The target is an MqsA family antitoxin from a type II toxin-antitoxin system of Succinimonas sp.: MMKARKTFCEECRSETAYAVSAGTMTGAIRNKEYSYTGKTARCAVCGSPVFVPEIVDANLRALYEAYREQNGIIALDKIQEIPAKYGLDKTELSLLLGWDAETFSRYYEGDLPAKDHSAVLTRLYCEPQFGAELLASPKKTPKAPA

The starting design is a 67-residue minibinder: QSSEEEAIEFFLEMLKEFGLDELFKDKEQLERFLHYLYRFLENAPSSDVNNEDMLEFLVEYYLKKTQ

A model of the two together, with the target as the first chain:
């Protein structure tokens, strides 16, 4: 019932139902390959691959999670809990950390932080004392990249 | 020029900055991808298009899909 969705099939030149299958897929981030469990969509009429944006987005998220797990990068759901832990909005968090104003928002939306930024976010998530000391500090100037 | 055309020109510049435009066999395939990218960003949550990692994924996904 709710799974009878359609998308445009370029080979059939019409809206068709599609079949979804799960499997091991690979993708590259910064010239390194990662395996992830992903989904593919194929036209139910002709079997051709079809575009389904939500499936492609889910595959991107799965690839990013594989990257995070393999590289010791903080999980997205933990990043997303930080604003509530401190009662700060995303811009306030960037500035507290000495980052450009939009940087925390990018990570909140799923962008992959570098290891140094990931380590700081991990401490904010795991170490309330670390966060409290930052909040008690005088306003910091933005830090230059190393 | 429409906002879609402006966005597509911006996406093309980003692909060129990262060398990703070179992965396409011809201009027609690249043009179709640019419209695909526009539709993807319109219909799904997405990061900043300046994100090389996301663009690399989408290019590879598209090229594997059209193989």
């Amino acid at each position: 019932m709710m799974k009878a969705r359609k998308t445009f099939c370029e080979e059939c030149r019409s809206e068709t139902a599609y079949a979804v299958s799960a499997g091991t897929m690979t993708g590259a981030i910064r010239n390194k390959e990662y395996s992830y469990t992903g989904k593919t969509a194929r036209c139910a009429v002709c079997g051709s691959p079809v575009f389904v944006p939500e499936i492609v987005d889910a595959n991107l998220r799965a690839l990013y999670e594989a990257y995070r797990e393999q590289n010791g990068i903080i999980a997205l759901d933990k990043i997303q809990e930080i604003p509530a832990k401190y009662g700060l909005d995303k811009t306030e968090l960037s500035l507290l950390l000495g980052w450009d104003a939009e940087t925390f928002s990018r990570y909140y939306e799923g962008d992959l932080p570098a290891k140094d930024h990931s380590a700081v976010l991990t401490r904010l998530y795991c170490e309330p004392q670390f966060g409290a000391e930052l909040l008690a500090s005088p306003k910091k100037t933005p830090k230059a990249p190393a | 020029q429409s906002s879609e055309e402006e966005a597509i020109e911006f996406f093309l510049e980003m692909l060129k900055e990262f060398g990703l435009d070179e992965l396409f066999k011809d201009k027609e395939q690249l043009e179709r991808f640019l419209h695909y990218l526009y539709r993807f960003l319109e219909n799904a949550p997405s990061s900043d298009v300046n994100n090389e990692d996301m663009l690399e994924f989408l290019v590879e996904y598209y090229l594997k899909k059209t193989q």

The site centers on the target's F51, in a loop, and a helix carrying V56, D57, N59, L60 and L63. The binder covers it with Y36 and F40 from helix 2 and M54, F57, Y61 and K65 from helix 3, while making polar contacts with target T26, R30 and D111. All structures and binding effects here are computed rather than measured.

When P to S at position 45, N to G at 51 and L to Y at 58 are introduced into the starting design, predicted binding is greatly weakened. No reliable pose emerges. Glycine cannot make binder N51's side-chain hydrogen bond to target D111 and may destabilize helix 3, but any of the three mutations could be responsible.

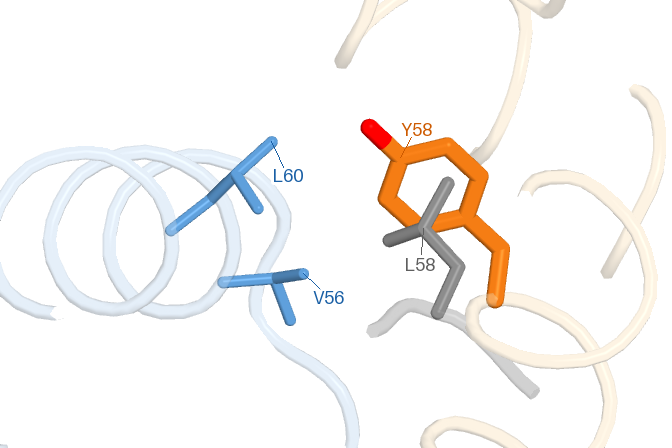
L to Y at position 58 near target V56 and L60, with the old side chain gray, the new one orange and target residues blue. Dashes in these pictures mark polar contacts in a single prediction; only those that persist from model to model count as bonds in the text.

With S to E at position 3, P to S at 45 and S to I at 47, the modelled binder appears to bind about as tightly. Its loop gains hydrogen bonds to target D57 through S45 and the S46 backbone. These are perhaps offset as binder F40 leaves that aspartate and binder D53 nears the like-charged target D111.

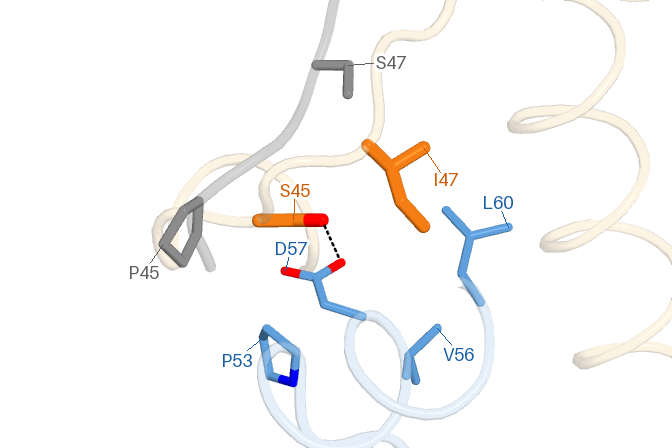
P to S at position 45 and S to I at 47 near target V56, D57 and L60, with the old binder overlaid on the new pose.

When E to K at position 56 is applied, predicted binding weakens sharply. This helix 3 glutamate has no stable target partner and the variant cannot be placed reliably, so the contacts don't explain the cost of reversing its charge.

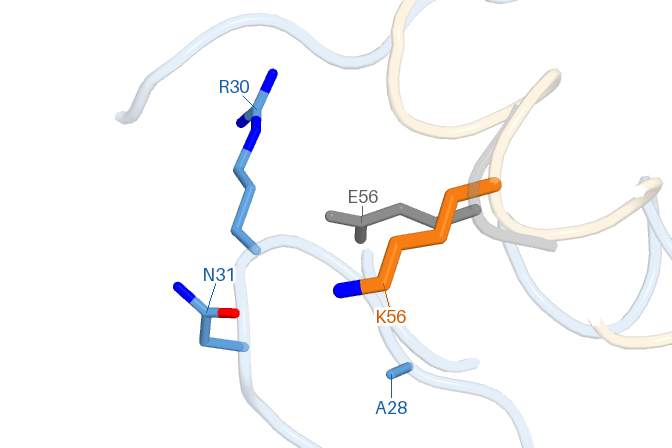
E to K at position 56 near target A28, R30 and N31.

Once Y to W at position 36, N to Y at 51 and E to T at 60 are made, the binder is expected to bind much as before. Its larger W36 ring reaches target V56 as well as F51, possibly balancing the lost hydrogen bond to target D111.

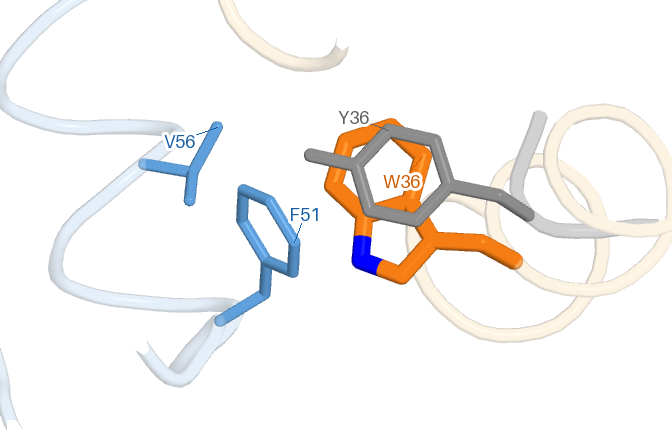
Y to W at position 36 beside target F51 and V56.

Introducing F to D at position 57 leaves computed binding essentially unchanged. The ring's packing against target V56, N59, L60 and L63 disappears, and aspartate finds no lasting partner. The binder docks differently, though, so this doesn't show that the original patch accepts a charge.

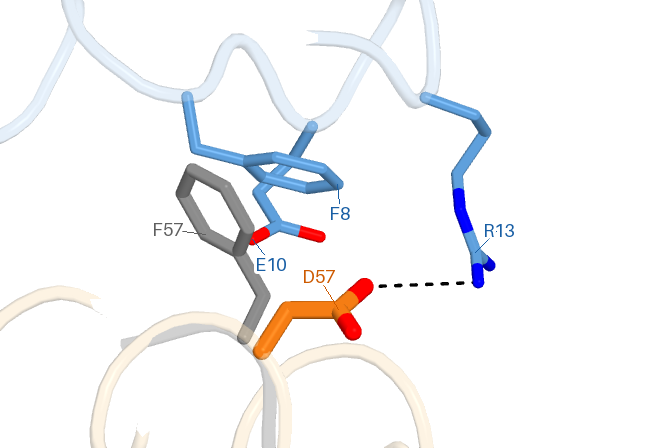
F to D at position 57 with target F8, E10 and R13, the old binder overlaid on the new pose.

With A to D at position 44, D to G at 48 and K to R at 65, the modelled binder appears to bind far less tightly. There is no dependable pose to inspect. Binder A44 grazes target D57 beforehand, so charge repulsion is plausible, as is disruption of binder K65's packing on target P49, V50 and F51.

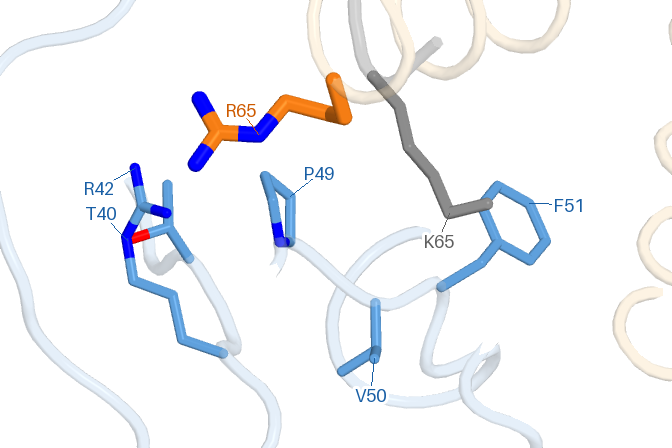
K to R at position 65 near target R42, P49, V50 and F51.

When K to M at position 64 is applied, predicted binding holds about level. The hydrogen bond to the target's T26 backbone goes and the pose changes. The starting sequence remains the working design.

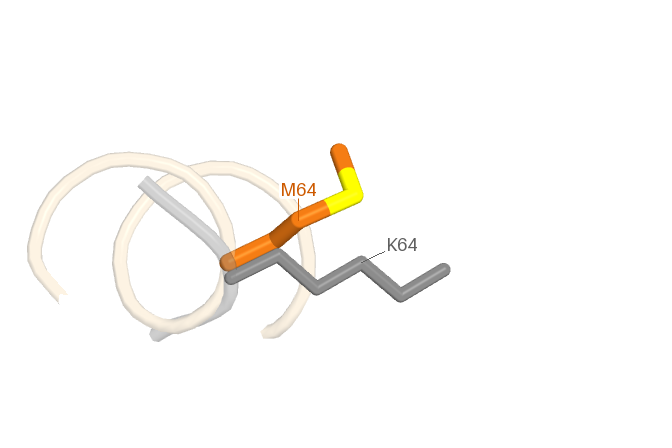
K to M at position 64, with the old binder overlaid on the new pose and no target residue close enough to draw.

Once H to R at position 35, D to R at 48 and K to Q at 64 are made, the binder is predicted to bind more tightly. This becomes the working design. Its R35 and Q64 have no persistent partners, and R48 only brushes target E109. Added positive charge may suit the nearby acidic residues, but the contacts explain little.

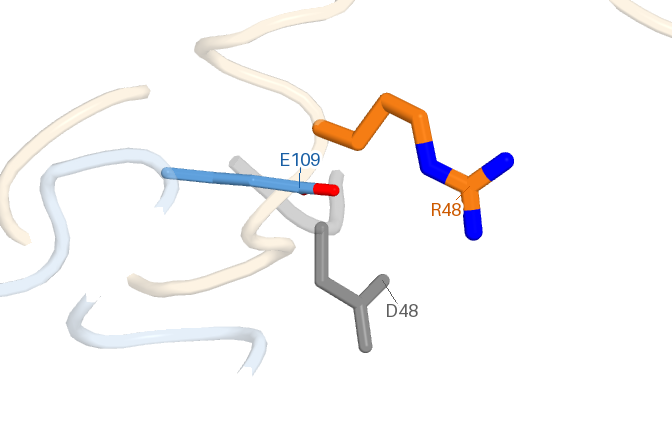
D to R at position 48 near target E109, with the old binder overlaid on the new pose.

When R to K at position 32 and F to Y at both 40 and 57 enter the working design, computed binding is greatly weakened. No trustworthy pose results. A hydroxyl may be unwelcome where binder F57 meets target L60 and L63, although that mutation isn't tested alone.

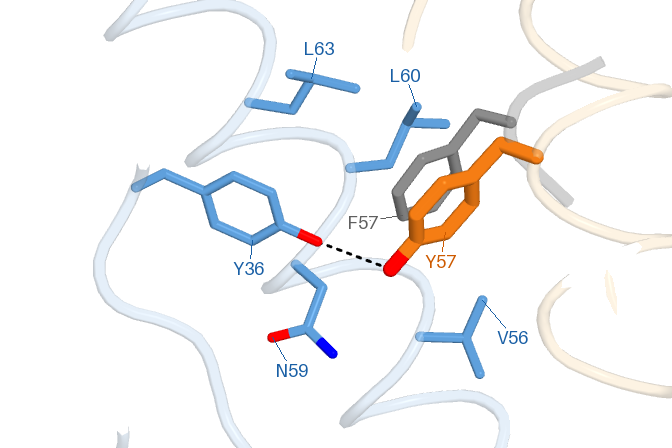
F to Y at position 57 near target N59, L60 and L63.

With Y to F at position 36, the modelled binder appears to bind far more tightly, and the mutation is kept. The ring stays on target F51 and trades E10 for V56, while binder R32 and R35 gain salt bridges to target E11 and E10, respectively. Removing the hydroxyl probably lets the ring settle onto nonpolar surface and frees the glutamate for pairing.

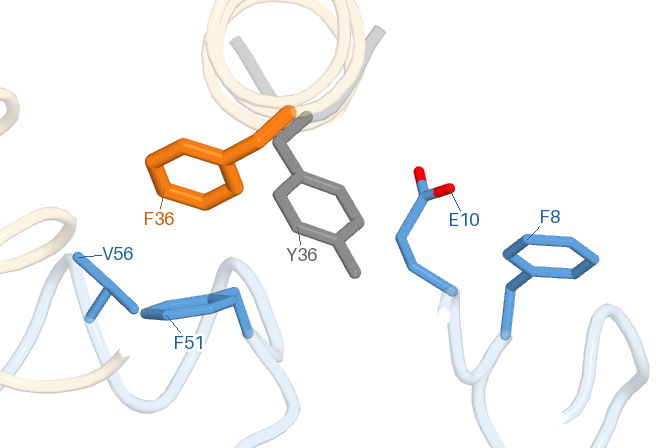
Y to F at position 36 among target F8, E10, F51 and V56.

When S to I at position 47, E to D at 60 and K to M at 65 are applied, binding is expected to strengthen. All three carry forward. Where serine made little contact, binder I47 rests against target L60, R61, Y64 and G110, and its loop neighbors gain hydrogen bonds to target D57, R61 and E109. Binder M65 retains lysine's packing without the charge, and D60 only skims the target. Loop anchoring is a likely, though unisolated, explanation.

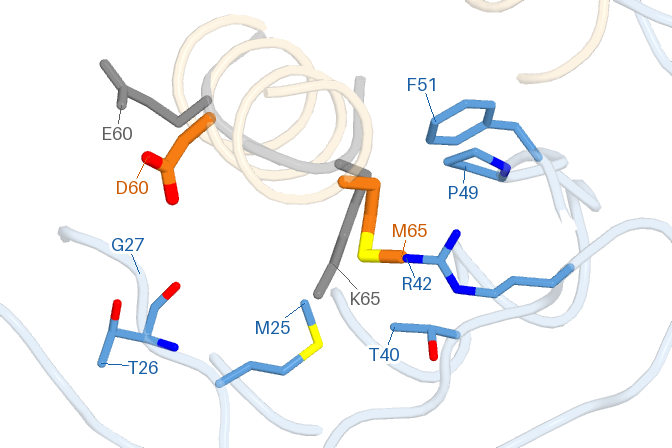
K to M at position 65 and E to D at 60 near target T26, G27, T40, P49 and F51.

Once F to Y at position 40, D to V at 53 and M to K at 65 are made, the binder is predicted to bind more loosely. Its Y40 adds a hydrogen bond to target D57, but the salt bridges to target R30 and E10 vanish, and lysine keeps target F51 while losing T40 and P49. The losses presumably outweigh the gain.

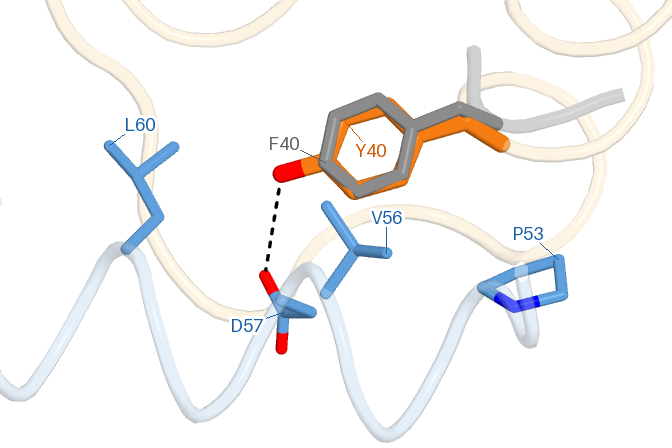
F to Y at position 40 beside target P53, V56 and D57.

Introducing D to E at position 53 weakens computed binding. Both acids form a salt bridge with target R30, so the contacts offer no explanation, though the longer side chain may fit less comfortably.

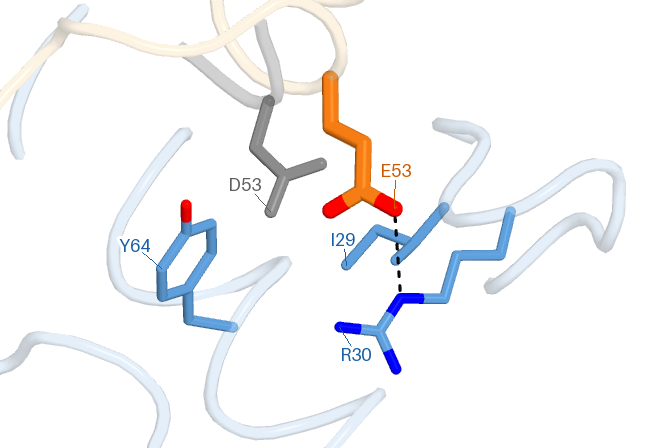
D to E at position 53 near target I29, R30 and Y64.

With R to K at position 32, Y to F at 61 and T to I at 66, the modelled binder appears to bind about as tightly. It loses the salt bridge to target E11 and tyrosine's hydrogen bonds to target K39 and N59, while both helix 3 positions stay against target F51. Nonpolar packing may compensate.

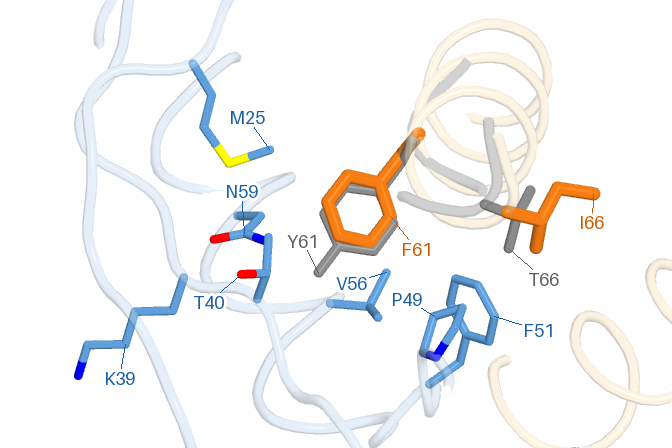
Y to F at position 61 and T to I at 66 near target M25, T40, F51 and V56.

When F to M at position 36, F to I at 40 and D to W at 53 are applied, binding is expected to weaken. Methionine misses target V56, and tryptophan lies against target R30 without pairing with its charge. The binder's loop also loses contacts with target R61, Y64 and E109, which a new salt bridge to target E10 apparently cannot offset.

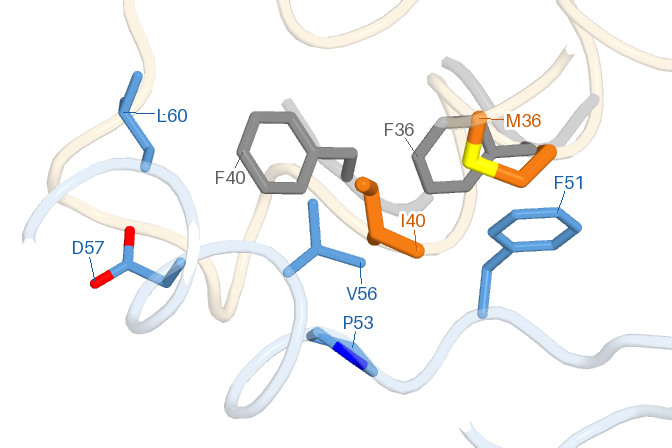
F to I at position 40 and F to M at 36 beside target F51, P53, V56 and D57.

Once F to I at position 40, N to L at 50 and F to T at 57 are made, the binder is predicted to bind much as before. Isoleucine still covers target P53 and V56, and threonine swaps the ring's packing for a hydrogen bond to the target's A28 backbone. Some loop contacts go, perhaps balanced by new packing on target F8, D57 and Y64.

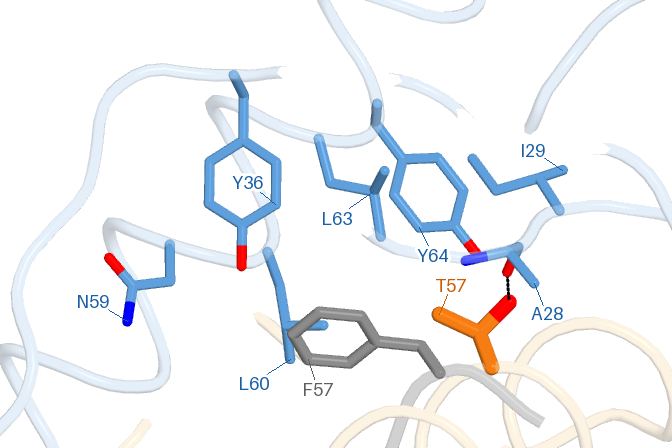
F to T at position 57 near target A28, N59, L60 and L63.

When F to Y at position 40, V to P at 49 and Y to N at 61 enter the working design, predicted binding improves, and all three are kept. Binder Y40 preserves phenylalanine's packing, P49 reaches target L60 as well as Y64, and N50 gains hydrogen bonds to target D111. Proline may stiffen the loop enough to outweigh the packing and hydrogen bonds lost at binder position 61, but the effects aren't separated.

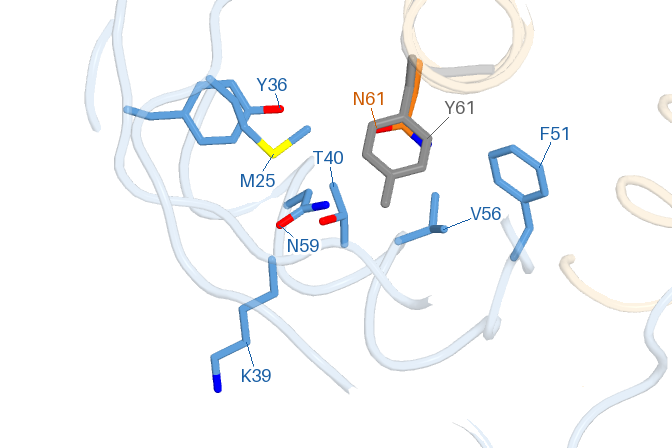
Y to N at position 61 near target M25, F51, V56 and N59.

This variant is the best overall, with a confidently modelled interface and far better predicted binding than the start: QSSEEEAIEFFLEMLKEFGLDELFKDKEQLERFLRFLYRYLENAPSIRPNNEDMLEFLVDNYLQMTQ

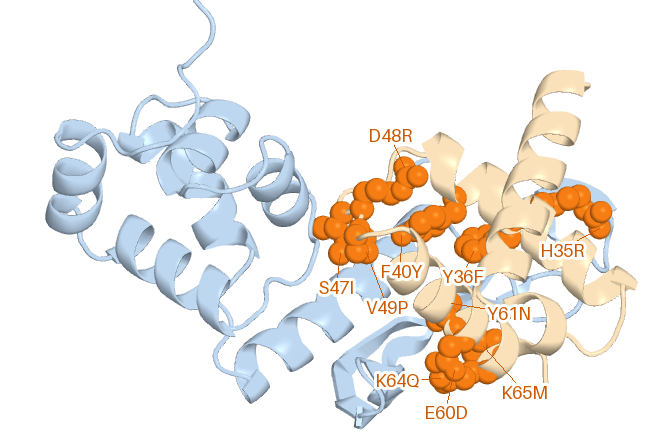
The final complex, with the target pale blue, the binder pale orange and side chains that differ from the start as orange spheres.

For this target, the predictions favor nonpolar coverage of its F51, P53 and V56. Phenylalanine at binder position 36 is the clearest preference, supported by an aromatic ring at 40 and methionine at 65. They also favor a closely held binder loop, with hydrophobic I47 and P49 against target L60 and hydrogen bonds from binder positions 46, 48 and 50, though those gains come in grouped mutations. Around the edge, binder arginines at 32 and 35 complement target E11 and E10, and aspartate at 53 pairs with target R30.

Binder positions 57 and 61 look more negotiable than their starting contacts suggest. The predictions argue against tyrosine in place of phenylalanine at 36, lysine at 56, and replacing the aspartate at 53, even with glutamate.